An arginine on a helix stands out at this site, a positive charge set among leucines, a phenylalanine and cysteine-bearing loops. The target is the delta subunit of a bacterial 2-oxoglutarate ferredoxin oxidoreductase, and the binder is an antibody Fv, numbered sequentially along each chain. All structures and effects described here come from computational prediction, with no measurement of binding.

Target sequence: MSAKRFNVIIDQERCKGCGLCLRFCPASILKIDTEKLNKKGYHPSSVIKMERCLGCGNCSVVCPDAAITIQLLEGKEGGGYE

Starting design: VH: EVKLHQSGAELVNPGASVKISCKAPGYTFEYQYTEWVKQRPGHGLEWIGEILPSNGRINYNEKFKDKATFTADTSSNTAYMQLSSLTSDDSAVYYCAKNAIGYWGQGTTVTVSS VL: DIELTQSPSSMYASLGERVTITCKASQDVRKFVNWFQQKPGKSPKTLIYHTNRLQDGVPSRFSGSGSGQDYSLIISSLEFEDMGIYYCLQLSILSTTFGGGTKLELK

In silico complex, binder last:
Amino acid sequence: MSAKRFNVIIDQERCKGCGLCLRFCPASILKIDTEKLNKKGYHPSSVIKMERCLGCGNCSVVCPDAAITIQLLEGKEGGGYE
Amino acid sequence: EVKLHQSGAELVNPGASVKISCKAPGYTFEYQYTEWVKQRPGHGLEWIGEILPSNGRINYNEKFKDKATFTADTSSNTAYMQLSSLTSDDSAVYYCAKNAIGYWGQGTTVTVSS
Amino acid sequence: DIELTQSPSSMYASLGERVTITCKASQDVRKFVNWFQQKPGKSPKTLIYHTNRLQDGVPSRFSGSGSGQDYSLIISSLEFEDMGIYYCLQLSILSTTFGGGTKLELK
Repeated sequence: MSAKRFNVIIDQERCKGCGLCLRFCPASILKIDTEKLNKKGYHPSSVIKMERCLGCGNCSVVCPDAAITIQLLEGKEGGGYE
Repeated sequence: EVKLHQSGAELVNPGASVKISCKAPGYTFEYQYTEWVKQRPGHGLEWIGEILPSNGRINYNEKFKDKATFTADTSSNTAYMQLSSLTSDDSAVYYCAKNAIGYWGQGTTVTVSS
Repeated sequence: DIELTQSPSSMYASLGERVTITCKASQDVRKFVNWFQQKPGKSPKTLIYHTNRLQDGVPSRFSGSGSGQDYSLIISSLEFEDMGIYYCLQLSILSTTFGGGTKLELK
């Protein structure tokens, strides 16, 4: 039995570090990355445990900067999520 | 396993303030919202608000914005909630919880003397 | 604010019975519903997150379902230790809200 895998892509230059994606991540796999500073002067969101992503899409939906995309990695079955 | 440890019970006078602490062990403290919840018998559970320690972002339930103040100390992995201008309606058990309400503290009973 | 209406507010059930508790939201909550159990004198324990995801350490007799405004917690075969109060909550918007609770008692 293979589990579906997802890739969380964050455009860190768009991200203003508001933290909404962290709030709405049920698997708690995101952090505000204080070790990074983007060109606009913000600490962006980063993924800390990609393998635990549930594919729910919450982070993408709530991001006010349109910075987050979710990809389905394991499916040839046409069950992808945006 | 994540264990959230809250400060002990408080007996306080009307009009006073109280500060409740919530200590989370481990390295994820600053990356997750600390949630605060009120429970009174007969009134169910009420979300008070939350703080994200990494950048200090705070979200309040509008009902509590003039009652509760949140702070966090990342060096001690401790979040705080201060309740001000206490009345008998503030007598309750207060819980902290982590993001997505997956882990709960043991609760802190606040009793406002009549 | 999003209101959550739990039904029933209380119930009696027998060992081995299938129990269903419902939670209706005042608007679409996009499956951001959690369920938790609270026993007397204890802090709440999360059972289900995101509608149907079983929390670690929770027995498989617990399950959840739903979409939109309508959600359910199901106990497939009631056991003695399942007594307590069950709550739903939504976190689809910044303001998290809770259902009023369902007290489950054994006959």

Residues given a heavy-chain or light-chain label belong to the binder, and all others to the target. At the outset, heavy-chain Tyr33 and Glu50 and light-chain Thr96 surround the helical arginine, Arg23.

## Candidate 1

Heavy-chain E50R and R57L alter CDR-H2, where heavy-chain Glu50 forms a salt bridge with Arg23 and heavy-chain Arg57 packs against Cys18 and hydrogen-bonds to its backbone. Given these mutations, binding is expected to diminish, and the starting design is retained. No reliable binding mode emerges. Replacing an attractive charge with a repulsive one is a plausible cause, although leucine also cannot make the arginine's hydrogen bond.

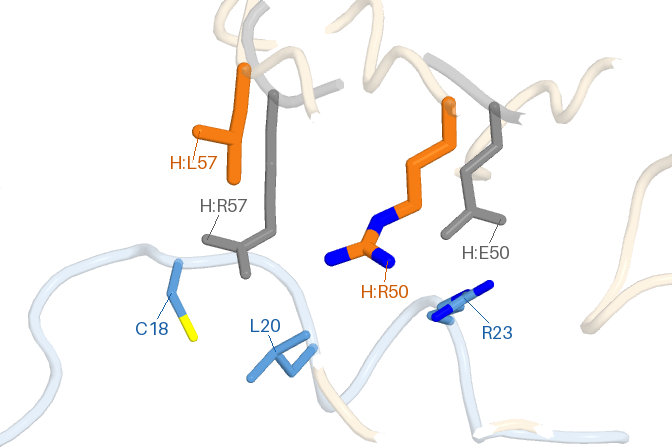
Heavy-chain E50R and R57L near target Cys18, Leu20 and Arg23, with old side chains in gray, new ones in orange and target residues in blue. In every panel, a dashed line is a polar contact in that particular model; the text counts only contacts that most of the models share.

## Candidate 2

Heavy-chain Y31D replaces a CDR-H1 tyrosine lying against Lys31, and heavy-chain A100P a CDR-H3 alanine grazing Pro26. The net prediction is improved binding, and both are carried forward. The aspartate still meets Lys31, while the proline lightly touches Cys25 and Ser28. Heavy-chain Ser54 now reaches Ile32, and light-chain Arg53 reaches Leu54. A small acid may suit the lysine, and proline may stiffen the loop, but this candidate cannot separate their contributions.

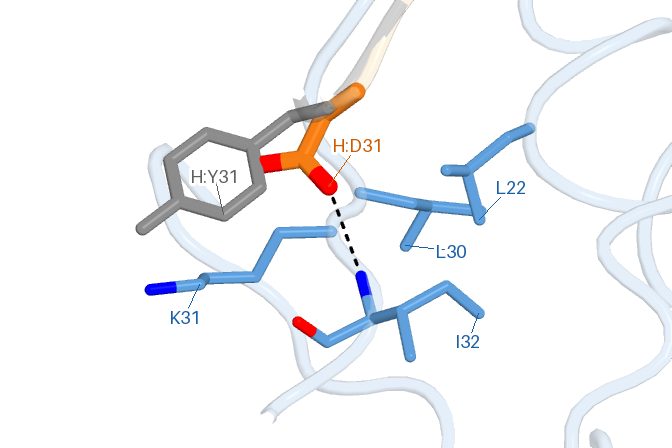
Heavy-chain Y31D beside target Leu22, Leu30, Lys31 and Ile32.

## Candidate 3

Heavy-chain D31N and L52I accompany the light-chain framework mutation Y49R. The original residues rest on Lys31, Leu22 and Pro26, respectively. Together the mutations push predicted binding downward and are dropped. The asparagine makes a backbone-to-backbone hydrogen bond with Ile32, the isoleucine packs there too, and the arginine hydrogen-bonds to Ser28. These additions apparently fail to compensate for the original contacts and for heavy-chain Ser54 leaving Ile32.

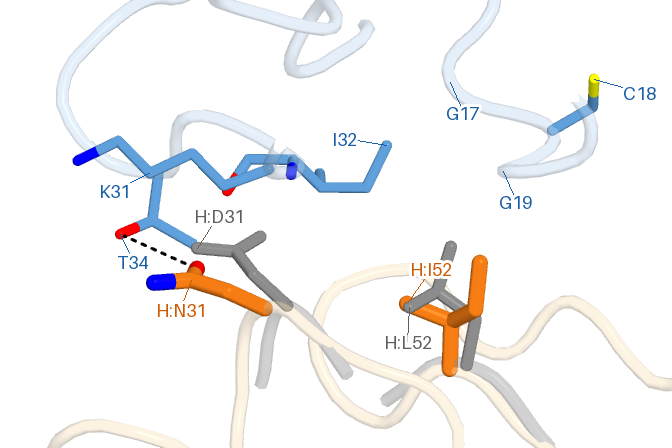
Heavy-chain D31N and L52I near target Gly19, Lys31 and Ile32, with the old binder laid onto the new pose.

## Candidate 4

Heavy-chain D31N, L52F and R57L change residues that contact Lys31, Leu22 and Cys18, respectively. In the model, this combination weakens binding to the target, so it is set aside. The binder shifts, with the phenylalanine against Leu22 and Lys31 and the other two new residues making only marginal contact. Heavy-chain Asn55 trades its backbone partner Gly17 for Ile32, and the contacts from heavy-chain Ser54 and light-chain Arg53 disappear. The bulkier ring or the lost charges may displace the loops.

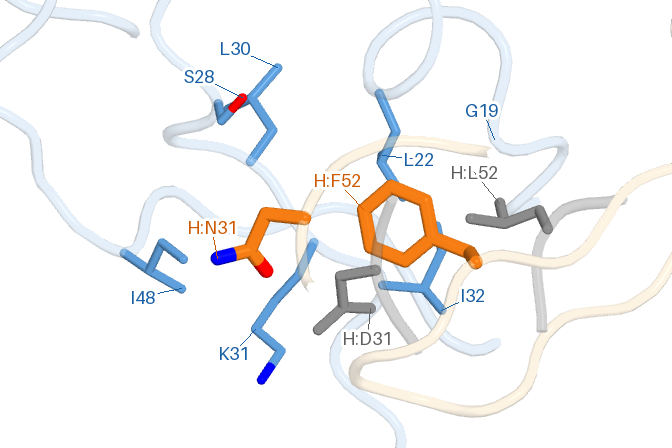
Heavy-chain L52F and D31N near target Leu22, Ser28, Lys31 and Ile48.

## Candidate 5

Light-chain L91Y replaces a CDR-L3 leucine that only brushes Arg23 and Phe24. Predicted affinity stands above that of the best design so far, and the mutation is kept. The new residue hydrogen-bonds to Arg23 through its own backbone. The aromatic side chain therefore probably helps indirectly, by holding the loop where its main chain can engage the arginine.

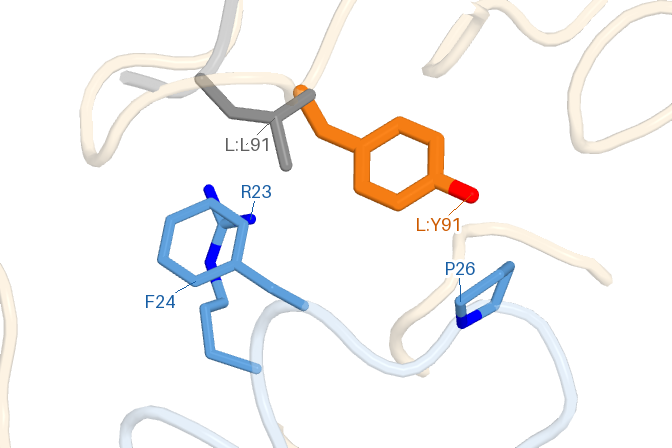
Light-chain L91Y beside target Arg23, Phe24 and Pro26.

## Candidate 6

Heavy-chain R57H changes the residue bonded to the Cys18 backbone, and heavy-chain P100I a proline that now rests on Pro26. With these mutations, the model expects diminished binding, and neither is adopted. Histidine preserves the hydrogen bond, the isoleucine packs against Arg23, and light-chain Tyr49 takes up contact with Pro26. These contacts offer no clear explanation, though losing proline's rigidity may matter.

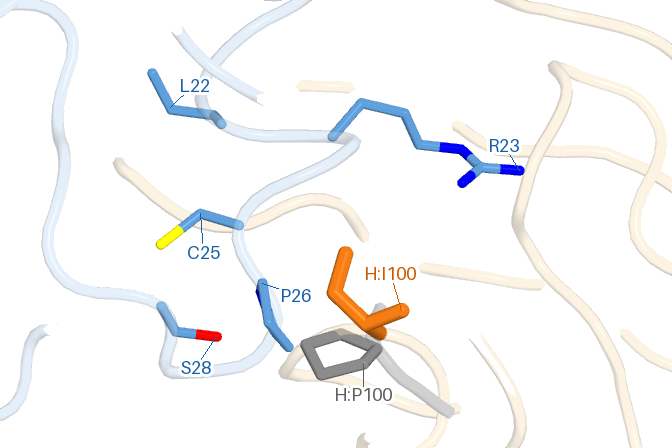
Heavy-chain P100I near target Arg23, Cys25, Pro26 and Ser28.

## Candidate 7

Heavy-chain D31I and Y33L place aliphatic side chains in CDR-H1. The existing aspartate contacts Lys31, while the tyrosine lies against Leu22 and Arg23 and hydrogen-bonds to the Gly19 backbone. The overall forecast is much poorer binding, and the pair is discarded. The complex cannot be placed with confidence. Neither replacement side chain can form hydrogen bonds, which suggests that this patch needs polar groups as well as packing.

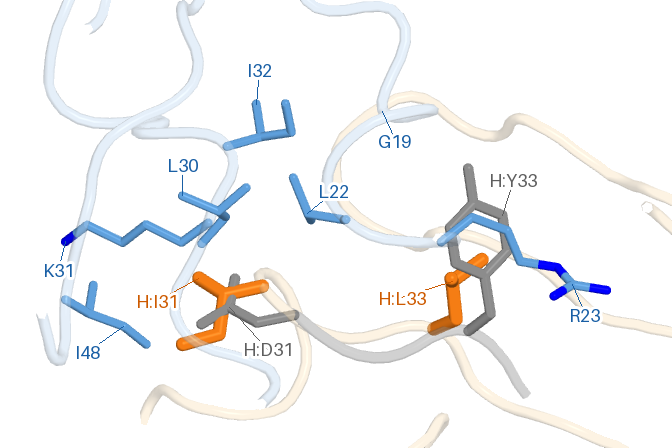
Heavy-chain D31I and Y33L near target Gly19, Leu22, Arg23 and Lys31.

## Candidate 8

Heavy-chain N99I is combined with light-chain S92G and T96V. The CDR-H3 asparagine skims Leu22, Arg23 and Ser28, while in CDR-L3 the serine grazes Phe24 and the threonine hydrogen-bonds to Arg23. The set moves predicted binding upward, and all three are carried forward.

The isoleucine packs against Arg23, whereas the glycine and valine only brush Phe24 and Arg23, respectively. Heavy-chain Asp31 adds contact with Leu22. Heavy-chain Pro100 releases Pro26, light-chain Arg30 loses a hydrogen bond to Asn58, and light-chain His50 leaves Leu54. Nonpolar packing along the arginine may outweigh these losses, but no mutation can be credited individually.

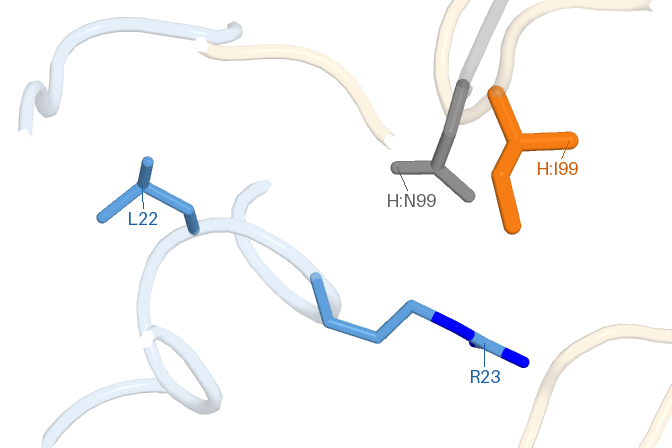
Heavy-chain N99I beside target Leu22 and Arg23.

## Candidate 9

Heavy-chain L52F replaces a leucine seated on Gly19 and Leu22. With it come light-chain R53Y, at a glancing contact with Leu54, and light-chain I93M, at a residue whose backbone hydrogen-bonds to Arg23. These mutations greatly weaken modelled binding and are not retained. The phenylalanine covers Cys18, Gly19 and Ile32, while the other two barely reach the target. Heavy-chain Tyr33 switches its hydrogen bond from Gly19 to Cys18. Arg23 loses both the backbone bond and packing from heavy-chain Glu50, suggesting that the binder sits less well around it.

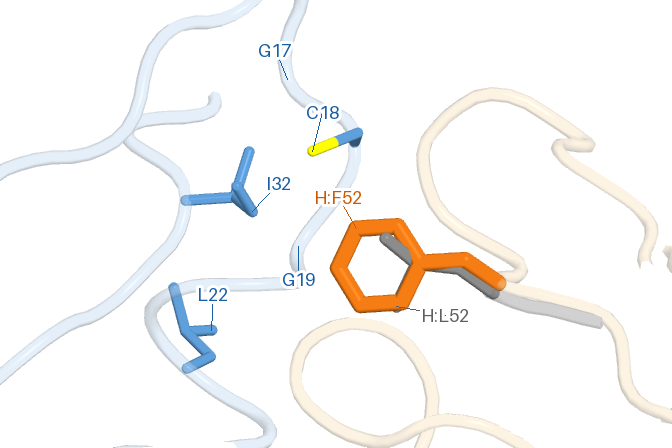
Heavy-chain L52F near target Cys18, Gly19, Leu22 and Ile32, with the old binder laid onto the new pose.

## Candidate 10

Heavy-chain Y33D and E50R change two neighbors of Arg23: the tyrosine that packs on it and bonds to Gly19, and the glutamate that pairs with its charge. Predicted affinity falls far below that of the best design so far, which stays in place. The new aspartate and heavy-chain Glu35 both form salt bridges with Arg23, but the new arginine brings a like charge close. Heavy-chain Ile99 and light-chain Tyr91 and Ile93 lose their contacts with Arg23. Extra salt bridges seem unable to replace this fitted pocket.

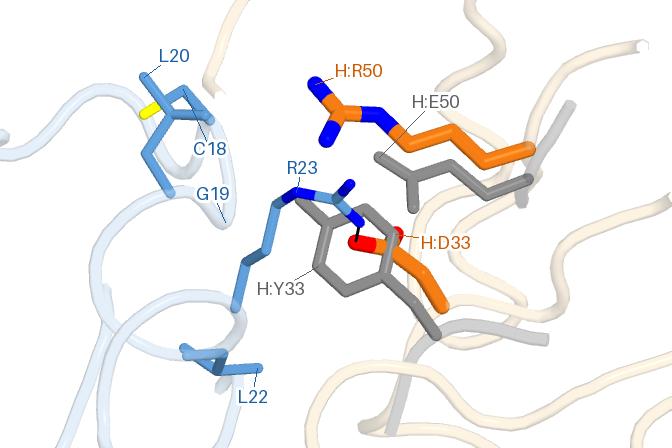
Heavy-chain Y33D and E50R near target Gly19, Leu22 and Arg23.

## Candidate 11

Heavy-chain D31P and S54R are joined by light-chain V96I. The aspartate now packs on Leu22 and Lys31 and hydrogen-bonds to the Ile32 backbone, the serine rests on Ile32, and the valine grazes Arg23. Given these mutations, binding is expected to be greatly diminished, and they are dropped. The model finds no dependable arrangement. Proline cannot supply the aspartate's side-chain polarity, and either larger residue could crowd the interface.

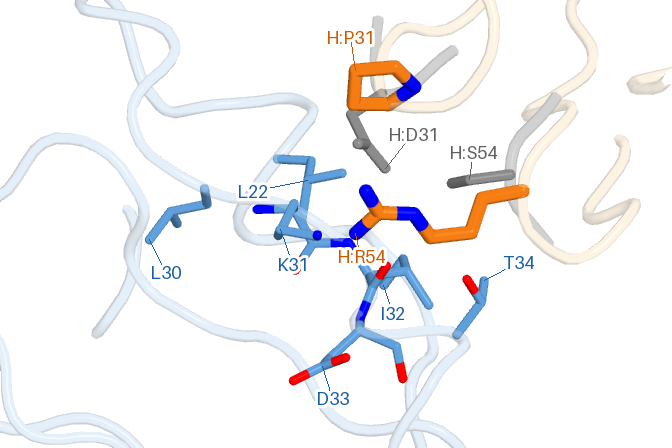
Heavy-chain D31P and S54R near target Leu22, Lys31 and Ile32, with the variant laid onto the earlier design's pose.

## Candidate 12

Light-chain G92M adds a long side chain where glycine just touches Phe24. The predicted result is poorer binding, so glycine stays. Methionine makes the same faint contact, leaving the decline unexplained by the interface. Glycine's flexibility may help CDR-L3 present the neighboring backbone groups to Arg23.

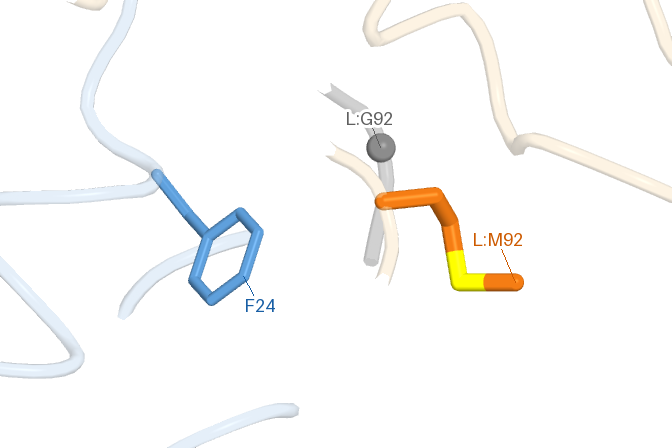
Light-chain G92M beside target Phe24.

## Candidate 13

Light-chain R30Y replaces a CDR-L1 arginine in light contact with Asn58 and Val62. It drives predicted binding sharply downward and is discarded. The tyrosine finds no stable partner. Heavy-chain Pro100 regains Pro26, but Arg23 loses packing from heavy-chain Glu50 and the backbone bond from light-chain Ile93. This peripheral arginine may thus help orient the whole binder.

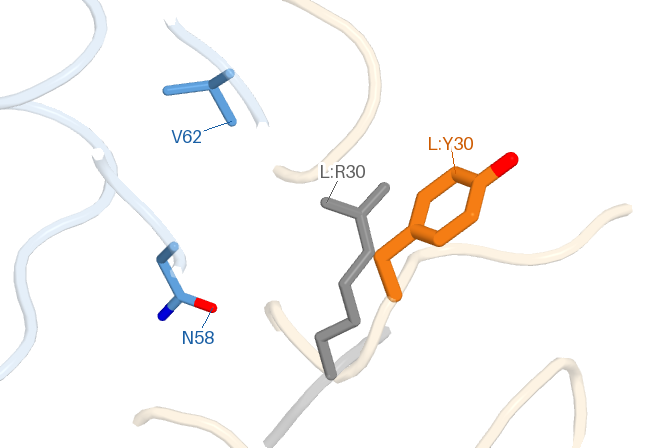
Light-chain R30Y near target Asn58 and Val62.

## Candidate 14

Light-chain Y91I replaces the tyrosine whose backbone bonds to Arg23. The mutation substantially weakens computed binding, and tyrosine is retained. Isoleucine packs on Phe24 instead. Hydrogen bonds form elsewhere, to Ser28 and Asn58, but heavy-chain Tyr33 slips from Gly19 to Cys18, and heavy-chain Asp31 and Glu50 lose packing on Leu22 and Arg23, respectively. Like the original leucine, this aliphatic residue appears unable to position the loop as tyrosine does.

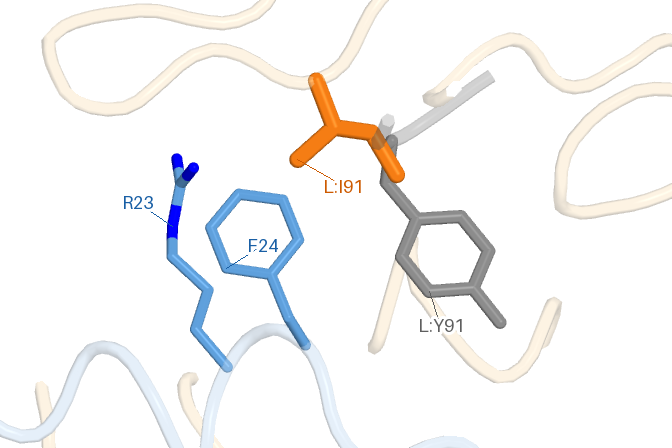
Light-chain Y91I beside target Arg23 and Phe24.

## Candidate 15

Heavy-chain D31Y restores the starting residue in place of the aspartate that contacts Leu22, Lys31 and the Ile32 backbone. Expected affinity lies well below that of the best design so far, so aspartate remains. Tyrosine packs on Lys31 and Ile48, without the Leu22 contact or the hydrogen bond. This isolated reversal supports a compact acid here, probably for both its fit and its charge near the lysine.

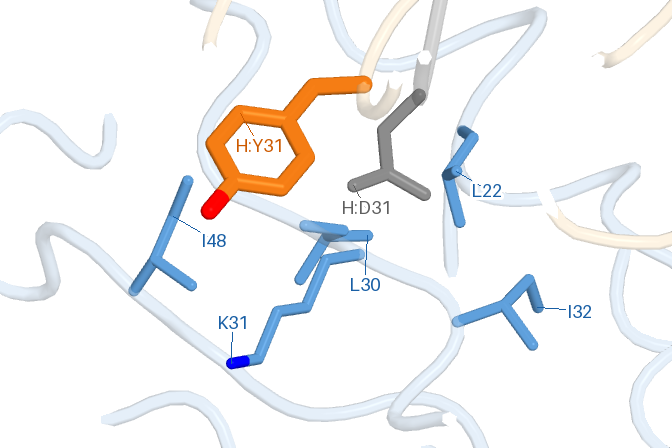
Heavy-chain D31Y near target Leu22, Lys31, Ile32 and Ile48.

## Candidate 16

Heavy-chain L52H replaces the leucine on Gly19 and Leu22, and heavy-chain I101L a CDR-H3 isoleucine that skims Ser28. With both, the model expects much weaker binding, and neither is kept. Histidine only grazes Cys18, Gly19 and Ile32, and the new leucine still skims Ser28. Light-chain Leu94 gains a backbone bond to Arg23, but heavy-chain Tyr33, Ser54 and Ile99 lose contacts with Gly19, Ile32 and Arg23, respectively. A polar ring may fit this nonpolar patch poorly, although its effect is not isolated.

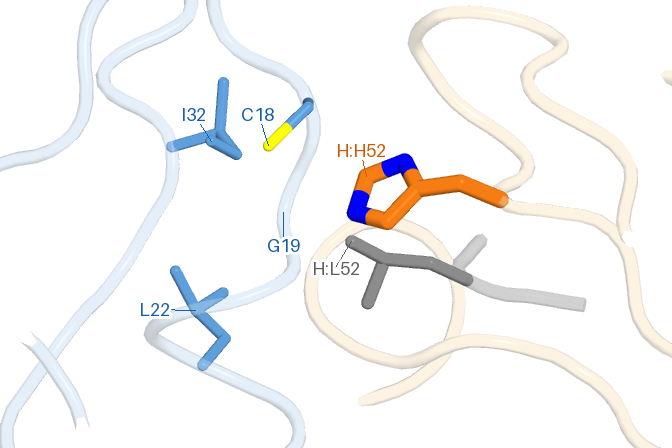
Heavy-chain L52H near target Cys18, Gly19, Leu22 and Ile32.

## The resulting design

Candidate 8 is the best overall, carrying heavy-chain Y31D, N99I and A100P and light-chain L91Y, S92G and T96V. It is predicted to bind far better than the starting design, with a confidently modelled interface.

Final design: VH: EVKLHQSGAELVNPGASVKISCKAPGYTFEDQYTEWVKQRPGHGLEWIGEILPSNGRINYNEKFKDKATFTADTSSNTAYMQLSSLTSDDSAVYYCAKIPIGYWGQGTTVTVSS VL: DIELTQSPSSMYASLGERVTITCKASQDVRKFVNWFQQKPGKSPKTLIYHTNRLQDGVPSRFSGSGSGQDYSLIISSLEFEDMGIYYCLQYGILSVTFGGGTKLELK

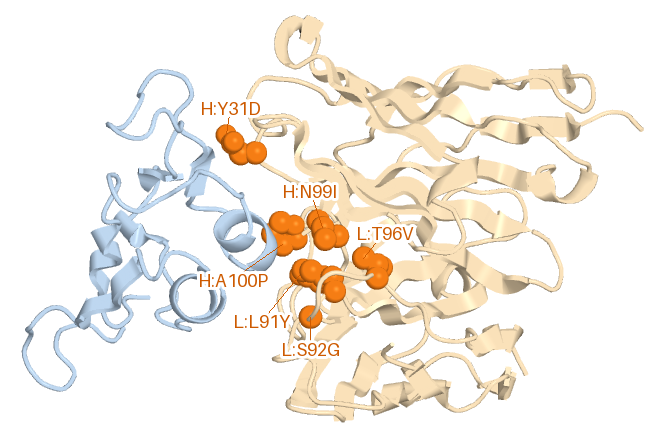
The whole final complex, with the target in pale blue, the binder in pale orange and side chains that differ from the start as orange spheres.

The predictions favor enclosing Arg23 with mixed chemistry: an acid at heavy-chain 50, tyrosine at heavy-chain 33, nonpolar packing at heavy-chain 99, and backbone hydrogen bonds from light-chain 91 and 93. Single mutations support tyrosine at light-chain 91, glycine at light-chain 92, arginine at light-chain 30 and aspartate at heavy-chain 31, beside Lys31 and Ile32. Heavy-chain Leu52 covers Gly19 and Leu22, while light-chain Phe32 and Leu94 give Phe24 nonpolar partners.

The predictions disfavor a positive charge facing Arg23, aliphatic residues at light-chain 91 and bulk at heavy-chain 31. Rings at heavy-chain 52 and replacements of heavy-chain Arg57 also fare poorly, though only combinations test them. New peripheral contacts generally do not compensate for loosening the pocket around Arg23.